Interviewer: How does a small protein cover a patch of aromatic and aliphatic side chains while accommodating the lysines and glutamines among them? That is the problem this site on adenylylsulfate kinase from Alphaproteobacteria poses for a 76-residue minibinder.

The target sequence is MVIWLTGLSGSGKTTIANSFLKKIKSYKIKFILIDGDIIRNLFSKELSFQKKDRIKQIQKIQLLSKFLSDQGFNVIVAALYSNKNLMKWNKKNLKDYVEVYVKAPLELLIKRDTKGLYADVINKKMKHMVGIDIKWIPPKNPHLTISQKIDSNPESCSLKIVNFLKTRKKYKTLFKK

The starting binder is EDFEDFDYDDLQEFVSLIIEGLYKGGGNFTAKSFLKYLKKKAGKNKNLKKLLPKYEDSLKDFFDEVKEFLKKKKKR

Structure prediction before any mutation:
């Protein structure tokens, strides 16, 4: 199956994904993590990331996720996409697909921005930075929405994903030994 | 069934190897050179040397699909 965590930069996608992996490991369920930001950081300087084609970067992750799922792997993806066609492709092409929207108000993300990512964007005016496109297009019909608050913790958030899977006939067999 | 003999870290390492070949190799790799790169990078890693042969043909087809899909937007 493929679980895809999407949301604005700083919403906690990677932290929630890592917390989920820890919980699933206790059930001896194996999930592979694909993190879009880790991939970008590893390969940003070495060549493969020409600017501009964030769509192609996401499409590589989509095709890899499909390949792994078709081989019988379970995959969790932490990647931002703000594109209706990428969202439609996932729903059409990924078997046993779960879209998780990690929803955080922009105001909260700006307030939590202790590393200055959002401040840098605001101060530079008219600059588009990693994590915020010209336009944010949220997923319309995610299977699960995780709404972030200032005191949210990754363990309670990832537990919502675990409970979503455990309560559905289609997925509850993952938790049988 | 075959991947059930491998723990999470081994499977994650296998996927990390595929990602490296996919993003470093880019447009210059063929499916054959992609696999050659993965085998070289697997080196003496016992689990990767066991996993790679099981997926060799599937990885060739996967790599060809990625190149074709990203080459033009005319397909789906």
């Amino acid at each position: 199956m493929v679980i895809w965590l999407t949301g604005l930069s700083g919403s906690g996608k990677t932290t929630i994904a890592n917390s989920f992996l820890k919980k699933i490991k206790s059930y001896k369920i194996k999930f592979i993590l694909i993190d879009g930001d880790i991939i970008r950081n590893l390969f940003s300087k070495e060549l493969s990331f020409q600017k501009k084609d964030r769509i192609k970067q996401i499409q590589k992750i989509q095709l890899l996720s499909k390949f792994l799922s078709d081989q019988g792997f379970n995959v969790i993806v932490a990647a931002l996409y703000s594109n209706k066609n990428l969202m439609k492709w996932n729903k059409k092409n990924l078997k046993d697909y779960v879209e998780v929207y990690v929803k955080a108000p922009l105001e909260l993300l700006i307030k939590r921005d202790t590393k200055g990512l959002y401040a840098d964007v605001i101060n530079k005016k008219m600059k588009h930075m990693v994590g915020i496109d010209i336009k944010w297009i949220p997923p319309k019909n995610p299977h699960l929405t995780i709404s972030q608050k200032i005191d949210s913790n990754p363990e309670s958030c990832s537990l919502k994903i675990v409970n979503f899977l455990k309560t559905r006939k289609k997925y509850k067999t993952l938790f049988k030994k | 069934e075959d991947f059930e003999d491998f723990d999470y870290d081994d499977l994650q390492e296998f996927v990390s190897l595929i990602i490296e070949g996919l993003y470093k190799g880019g447009g210059n790799f063929t499916a054959k050179s992609f696999l050659k790169y993965l085998k070289k990078k697997a080196g003496k890693n016992k689990n990767l040397k066991k996993l790679l042969p099981k997926y060799e043909d599937s990885l060739k087809d996967f790599f060809d699909e990625v190149k074709e899909f990203l080459k033009k937007k005319k397909k789906r």

Designer: Every structure and every effect on binding here comes from computation, with no experimental measurement behind it.

Interviewer: The first candidate combines Y8K and Y55N. Binder Tyr8, in helix 1, rests on target Leu21 and Phe31, while Tyr55, in helix 3, meets target Gln71 and Phe73. Does predicted binding improve on the start?

Designer: No, it declines sharply, and no reliable bound arrangement emerges. Removing two aromatic rings may cost too much packing, but their effects can't be separated. The starting design stays.

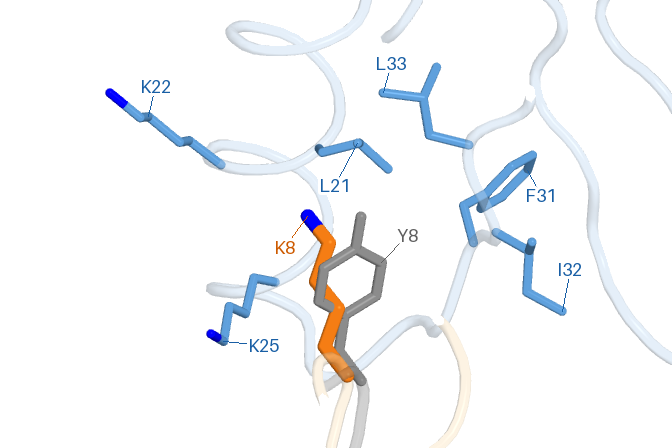
Y8K is overlaid on the earlier pose near target Leu21 and Phe31, with the old side chain gray, the new one orange and target residues blue. Throughout, dashed lines are the polar contacts of just the one model drawn; only those that persist from model to model count as bonds in the text.

Interviewer: Y55W alone enlarges the ring against target Gln71 and Phe73. Is it predicted to help, hurt or be neutral?

Designer: It hurts. Tryptophan keeps both partners and adds target Phe67, but binder Lys24 loses target Phe43. The bulkier ring may shift how the binder sits.

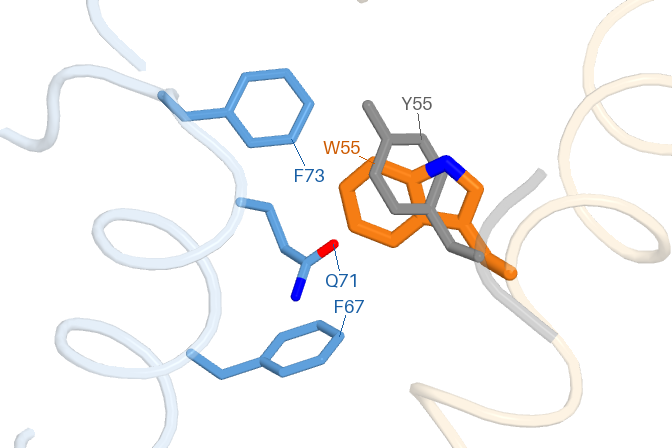
Y55W is shown with target Phe67, Gln71 and Phe73.

Interviewer: Binder Phe62, in helix 3, lies against target Leu63, Leu64 and Phe67. Is F62Y predicted to bind worse than the best design so far?

Designer: Yes, far worse. Yet tyrosine retains those contacts and hydrogen-bonds to the backbone of target Leu64, while binder Gln12 gains target Ile32. Perhaps stripping water from the hydroxyl in such oily surroundings costs more than the bond repays.

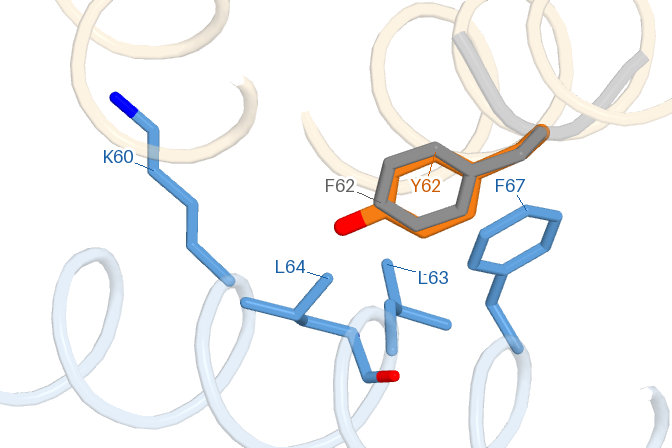
F62Y is shown with target Lys60, Leu63, Leu64 and Phe67.

Interviewer: Take S58Y with F62T. Binder Ser58 touches target Phe67, which binder Phe62 covers along with the two leucines. Does modelled binding improve?

Designer: No, it falls steeply, and the binder can't be placed with confidence. A ring at 58 may be no substitute for one at 62, though either mutation could be responsible.

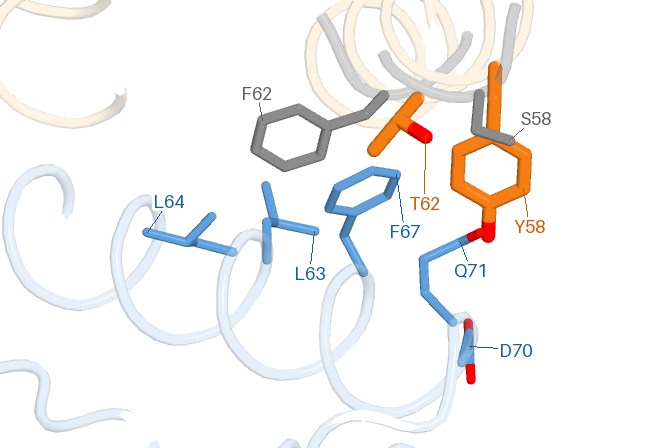
S58Y and F62T are overlaid on the earlier pose near target Leu63, Leu64, Phe67 and Gln71.

Interviewer: How do the predictions rate I18V with Y55I? Binder Ile18, in helix 1, only grazes target Leu64 and Phe67, and binder Tyr55 leans on target Gln71 and Phe73.

Designer: The pair hurts badly. Val18 just brushes target Leu64, Ile55 keeps only a faint touch on target Gln71, and binder Leu70 loses target Gln59. Together, the smaller side chains probably leave the interface underfilled.

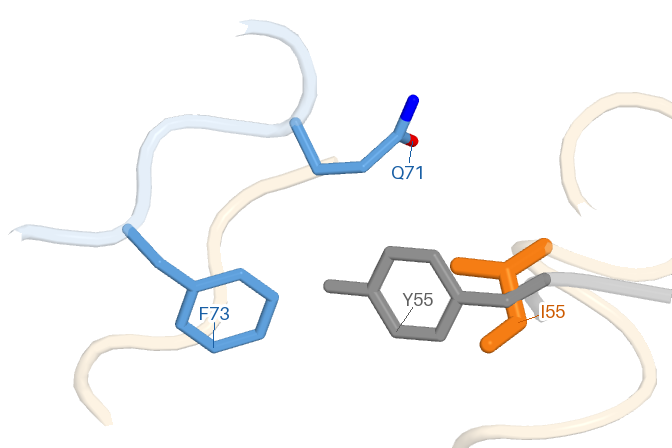
Y55I is shown with target Gln71 and Phe73.

Interviewer: L11V and E20D shorten two helix 1 residues, Leu11 on target Phe73 and Glu20 on target Phe43. Is expected binding worse?

Designer: Yes, it is worse. Both keep their partners, Val11 adds target Ile32, and binder Tyr8 gains target Lys30 and Ile32. However, Glu4 and Phe6 in the binder's opening loop lose their backbone hydrogen bonds to target Lys30, which may outweigh the added packing.

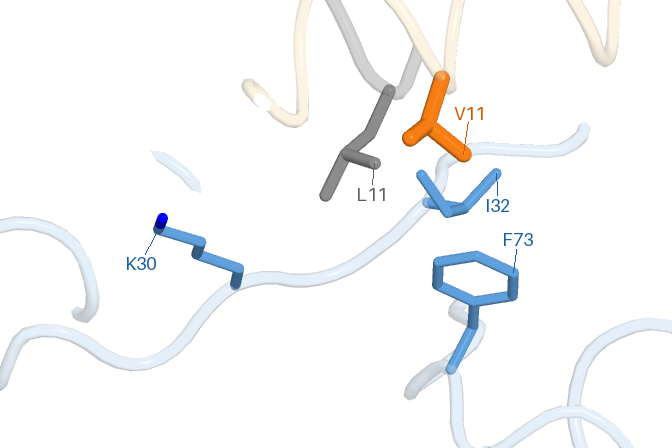
L11V is shown with target Lys30, Ile32 and Phe73.

Interviewer: Binder Leu59, in helix 3, sits against target Phe67. Does L59E improve predicted binding?

Designer: No, it declines greatly, with no trustworthy pose to inspect. A carboxylate is costly to bury, so it probably suits that aromatic surface much less than leucine does.

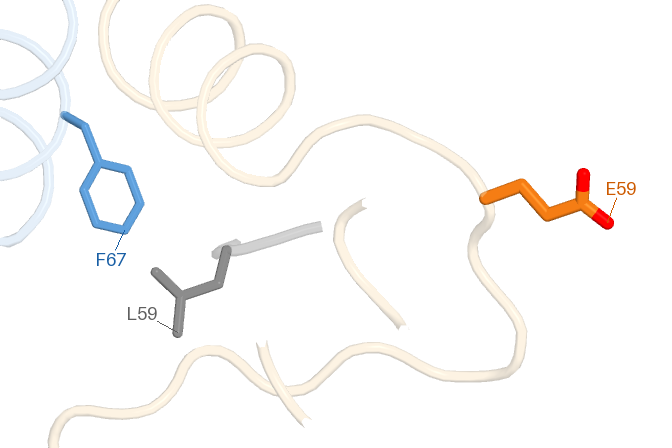
L59E is overlaid on the earlier pose beside target Phe67.

Interviewer: Consider Y23F with F62W. Binder Tyr23, in helix 1, contacts target Ile39, Phe43 and Lys60 and hydrogen-bonds to the backbone of target Gln57. Binder Phe62 covers target Leu63, Leu64 and Phe67. Helpful, harmful or neutral in the predictions?

Designer: Helpful, and this becomes the best design so far. Phe23 gives up the hydrogen bond but keeps the packing, extending it to target Leu47 and Gln57. Trp62 keeps its three partners and hydrogen-bonds to the backbone of target Leu63. Binder Leu22 gains target Lys60, while binder Leu70 loses target Lys56. The rings may fill their sites better, though neither can take the credit alone.

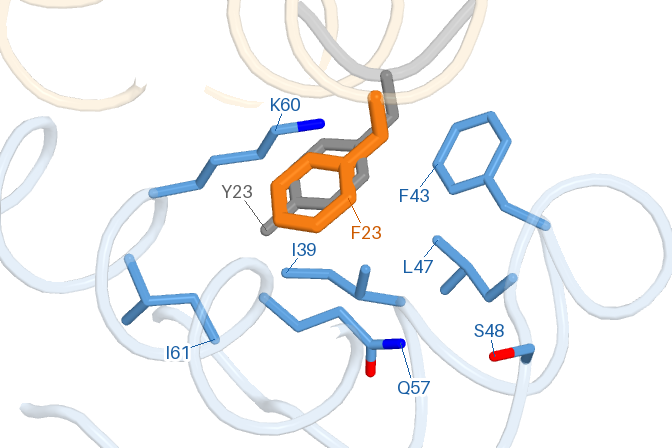
Y23F is shown with target Ile39, Phe43, Leu47, Gln57 and Lys60.

Interviewer: With both carried forward, K24Y replaces a helix 1 lysine lying on target Phe43. Is computed binding worse?

Designer: No, it is about equivalent, so lysine stays. Tyrosine only skims target Phe43 and Glu46, apparently burying too little of its ring to matter.

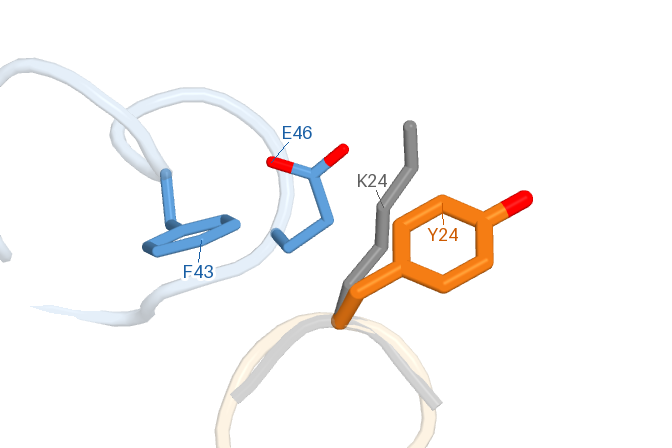
K24Y is shown with target Phe43 and Glu46.

Interviewer: L59R puts a positive charge where binder Leu59 meets target Phe67. Is binding expected to improve?

Designer: No, it drops sharply, and the binder's placement is uncertain. Since both charges fare badly, this position likely needs a nonpolar side chain.

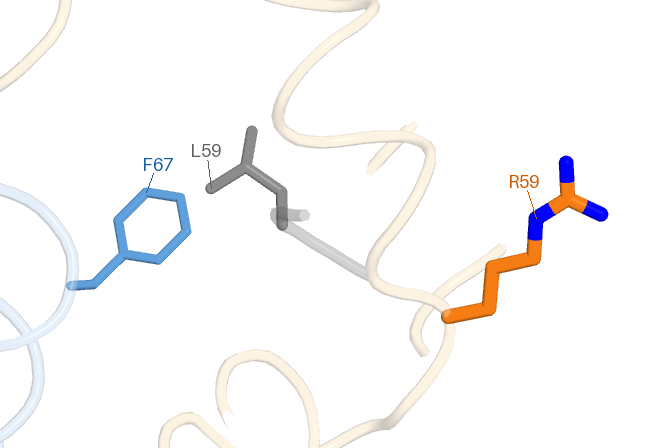
L59R is overlaid on the earlier pose beside target Phe67.

Interviewer: E20V removes the charge from binder Glu20, which touches target Phe43. What is the predicted effect?

Designer: It hurts. Valine still touches that ring, so the contacts don't explain it. Valine, like the aspartate tried earlier, favors helices less than glutamate does, which might contribute.

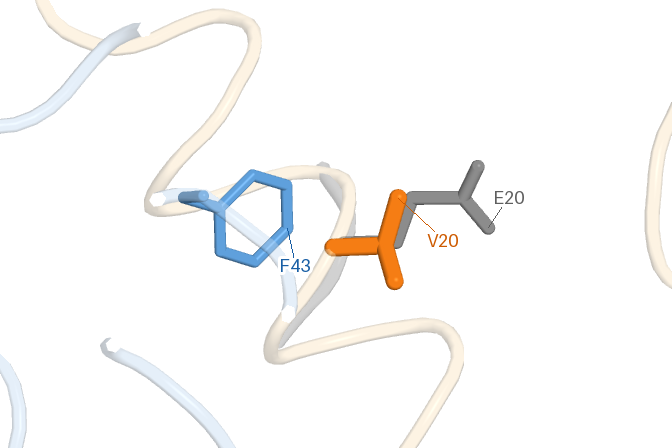
E20V is shown with target Phe43.

Interviewer: Now Y8F with F69M. Binder Tyr8 contacts target Leu21 and Phe31, and Phe69, in helix 3, spans target Gln59, Leu63 and Trp89. Is this candidate predicted to bind worse?

Designer: Yes, much worse. Phe8 touches target Lys30 and Phe31, while Met69 retains only target Leu63. Losing the ring against target Trp89 is a plausible cause, but that mutation isn't tested alone.

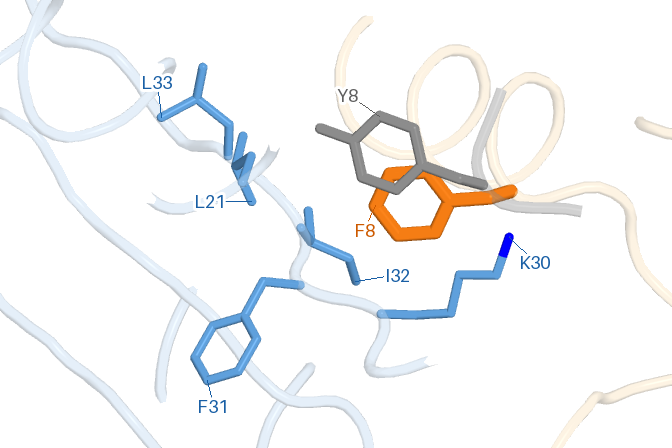
Y8F is shown with target Leu21, Lys30 and Phe31.

Interviewer: Y8V trades that same tyrosine, on target Leu21 and Phe31, for a small branched residue. Does modelled binding improve?

Designer: Yes, it improves, and Y8V joins Y23F and F62W in the best design so far. Valine lies against target Lys25 and Lys30 instead, and binder Gln12 gains target Ile32. A compact side chain may fit the lysines' hydrocarbon stems and let the helix settle against the target strand.

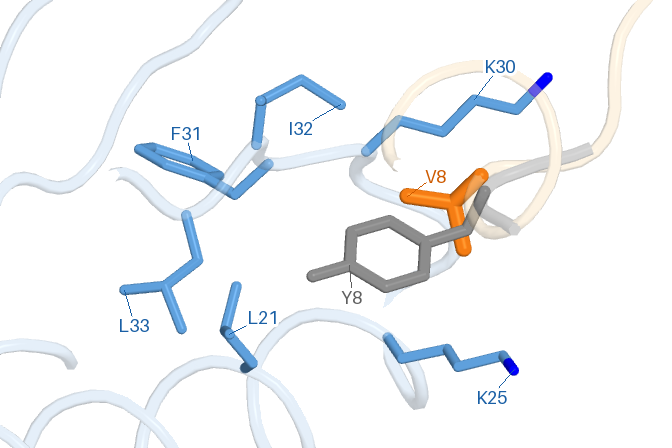
Y8V is shown with target Leu21, Lys25, Lys30 and Phe31.

Interviewer: Binder Ile18 now makes only glancing contact with target Leu64. Is I18T predicted to help, hurt or make no difference?

Designer: It hurts greatly. Threonine keeps that faint contact, but binder Glu20 loses target Phe43 and binder Phe23 loses target Leu47. Isoleucine may support the binder's own core, positioning its neighbors for the interface.

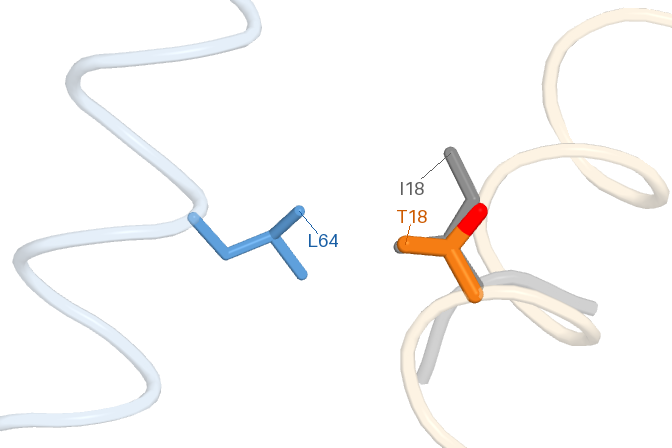
I18T is shown with target Leu64.

Interviewer: S58A removes the hydroxyl from binder Ser58, next to target Phe67. Is expected binding worse?

Designer: No, it is comparable, and serine stays. Alanine keeps the contact, although binder Phe23 loses target Leu47. The hydroxyl seems dispensable.

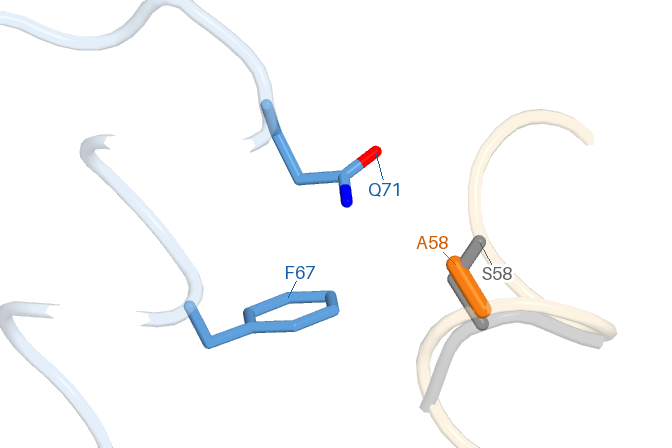
S58A is shown with target Phe67 and Gln71.

Interviewer: I19T comes with K24V. In helix 1, Ile19 now touches target Ile34, Ile39 and Leu64, and Lys24 touches target Phe43. Does computed binding improve?

Designer: No, it is on a par, so neither is kept. Thr19 holds only target Ile39, and Val24 stays on target Phe43. Binder Val15 gains target Phe73, while binder Leu70 loses target Gln59. The contacts don't readily explain why those losses are tolerated.

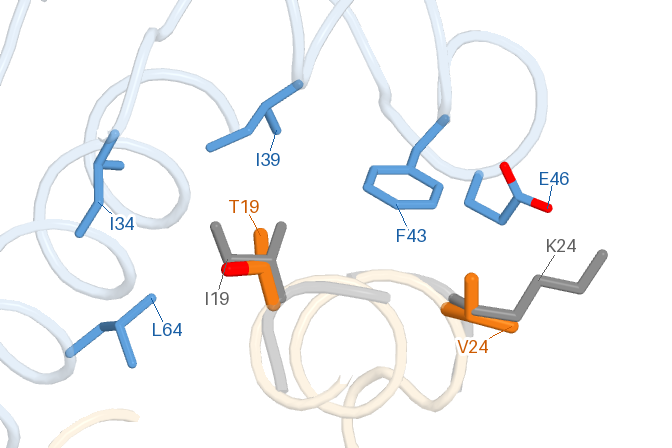
I19T and K24V are shown with target Ile34, Ile39, Phe43 and Leu64.

Interviewer: How is Q12N with F23I predicted to fare? Binder Gln12 lies on target Ile32 and Leu33, hydrogen-bonding to the latter's backbone. Binder Phe23 reaches target Ile39, Phe43, Leu47, Gln57 and Lys60.

Designer: It hurts severely. Asn12 keeps the hydrogen bond without the packing, and Ile23 reaches only target Ile39 and Phe43. Binder Leu22 also loses target Lys60, and binder Tyr55 loses target Gln71. Either replacement, or both, may be too short.

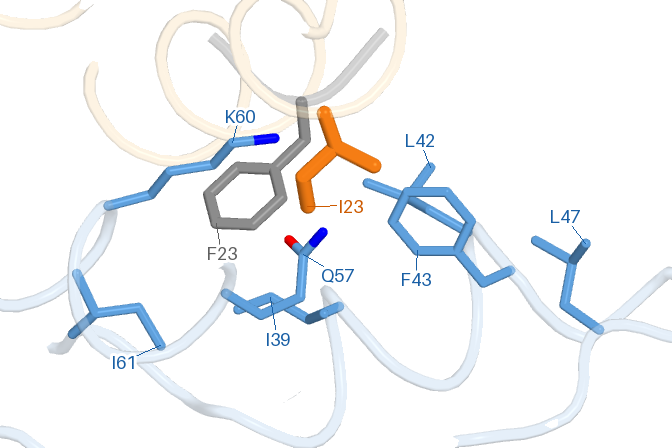
F23I is shown with target Ile39, Phe43, Leu47, Gln57 and Lys60.

Interviewer: Take F3P with I19T. Phe3, in the binder's opening loop, touches target Gly72, and binder Ile19 meets target Ile34, Ile39 and Leu64. Is predicted binding worse?

Designer: No, it is roughly equivalent, and neither is adopted. Pro3 contacts target Gly72 and Phe73, Thr19 again keeps only target Ile39, and binder Val15 gains target Phe73. The gains may offset the losses.

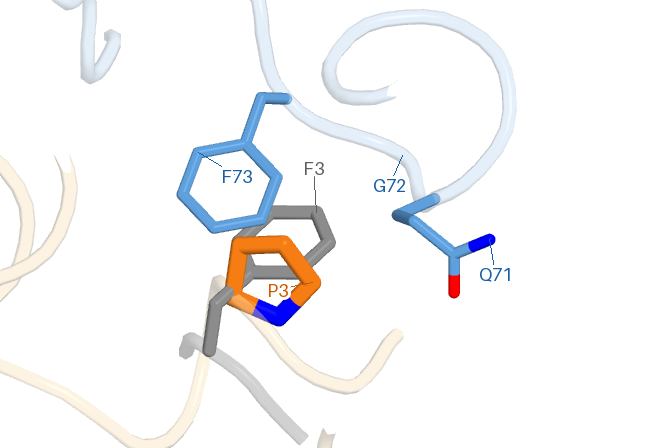
F3P is shown with target Gln71, Gly72 and Phe73.

Interviewer: Which design comes out best overall?

Designer: The one carrying Y8V, Y23F and F62W. It is predicted to bind better than the start, with a confidently modelled interface.

Its sequence is EDFEDFDVDDLQEFVSLIIEGLFKGGGNFTAKSFLKYLKKKAGKNKNLKKLLPKYEDSLKDWFDEVKEFLKKKKKR

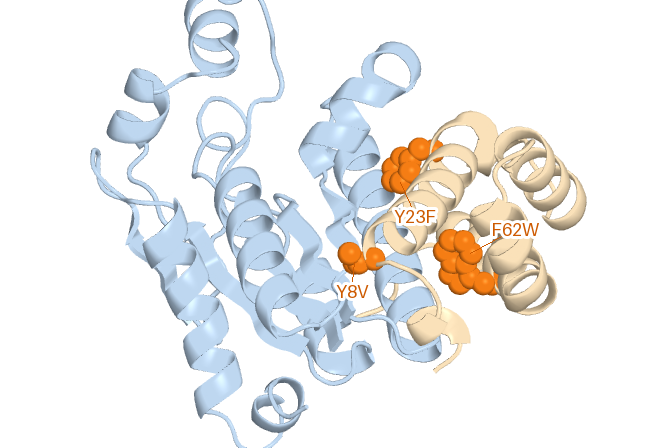
The final complex shows the target in pale blue and the binder in pale orange, with the Y8V, Y23F and F62W side chains as orange spheres.

Interviewer: So what does this target want from a binder?

Designer: The predictions favor two helices presenting a largely nonpolar face. On helix 3, that means leucine at 59 against target Phe67 and tryptophan at 62 over target Leu63, Leu64 and Phe67. Tyrosine at 55 is preferred to tryptophan, and a ring at 69 probably helps beside target Trp89. On helix 1, they favor compact valine at 8 and isoleucine at 18, along with phenylalanine at 23 by target Ile39 and Phe43, whose benefit is seen only together with binder Trp62.

The favored design also keeps hydrogen bonds from its opening loop to target Lys30 and from its Gln12 to the backbone of target Leu33. Binder positions 3, 19, 24 and 58 tolerate some change. The predictions argue against charge at 59, tyrosine at 62, threonine at 18 and valine at 20, and, less certainly because the mutations come in pairs, against giving up the rings at 23, 55, 62 and 69.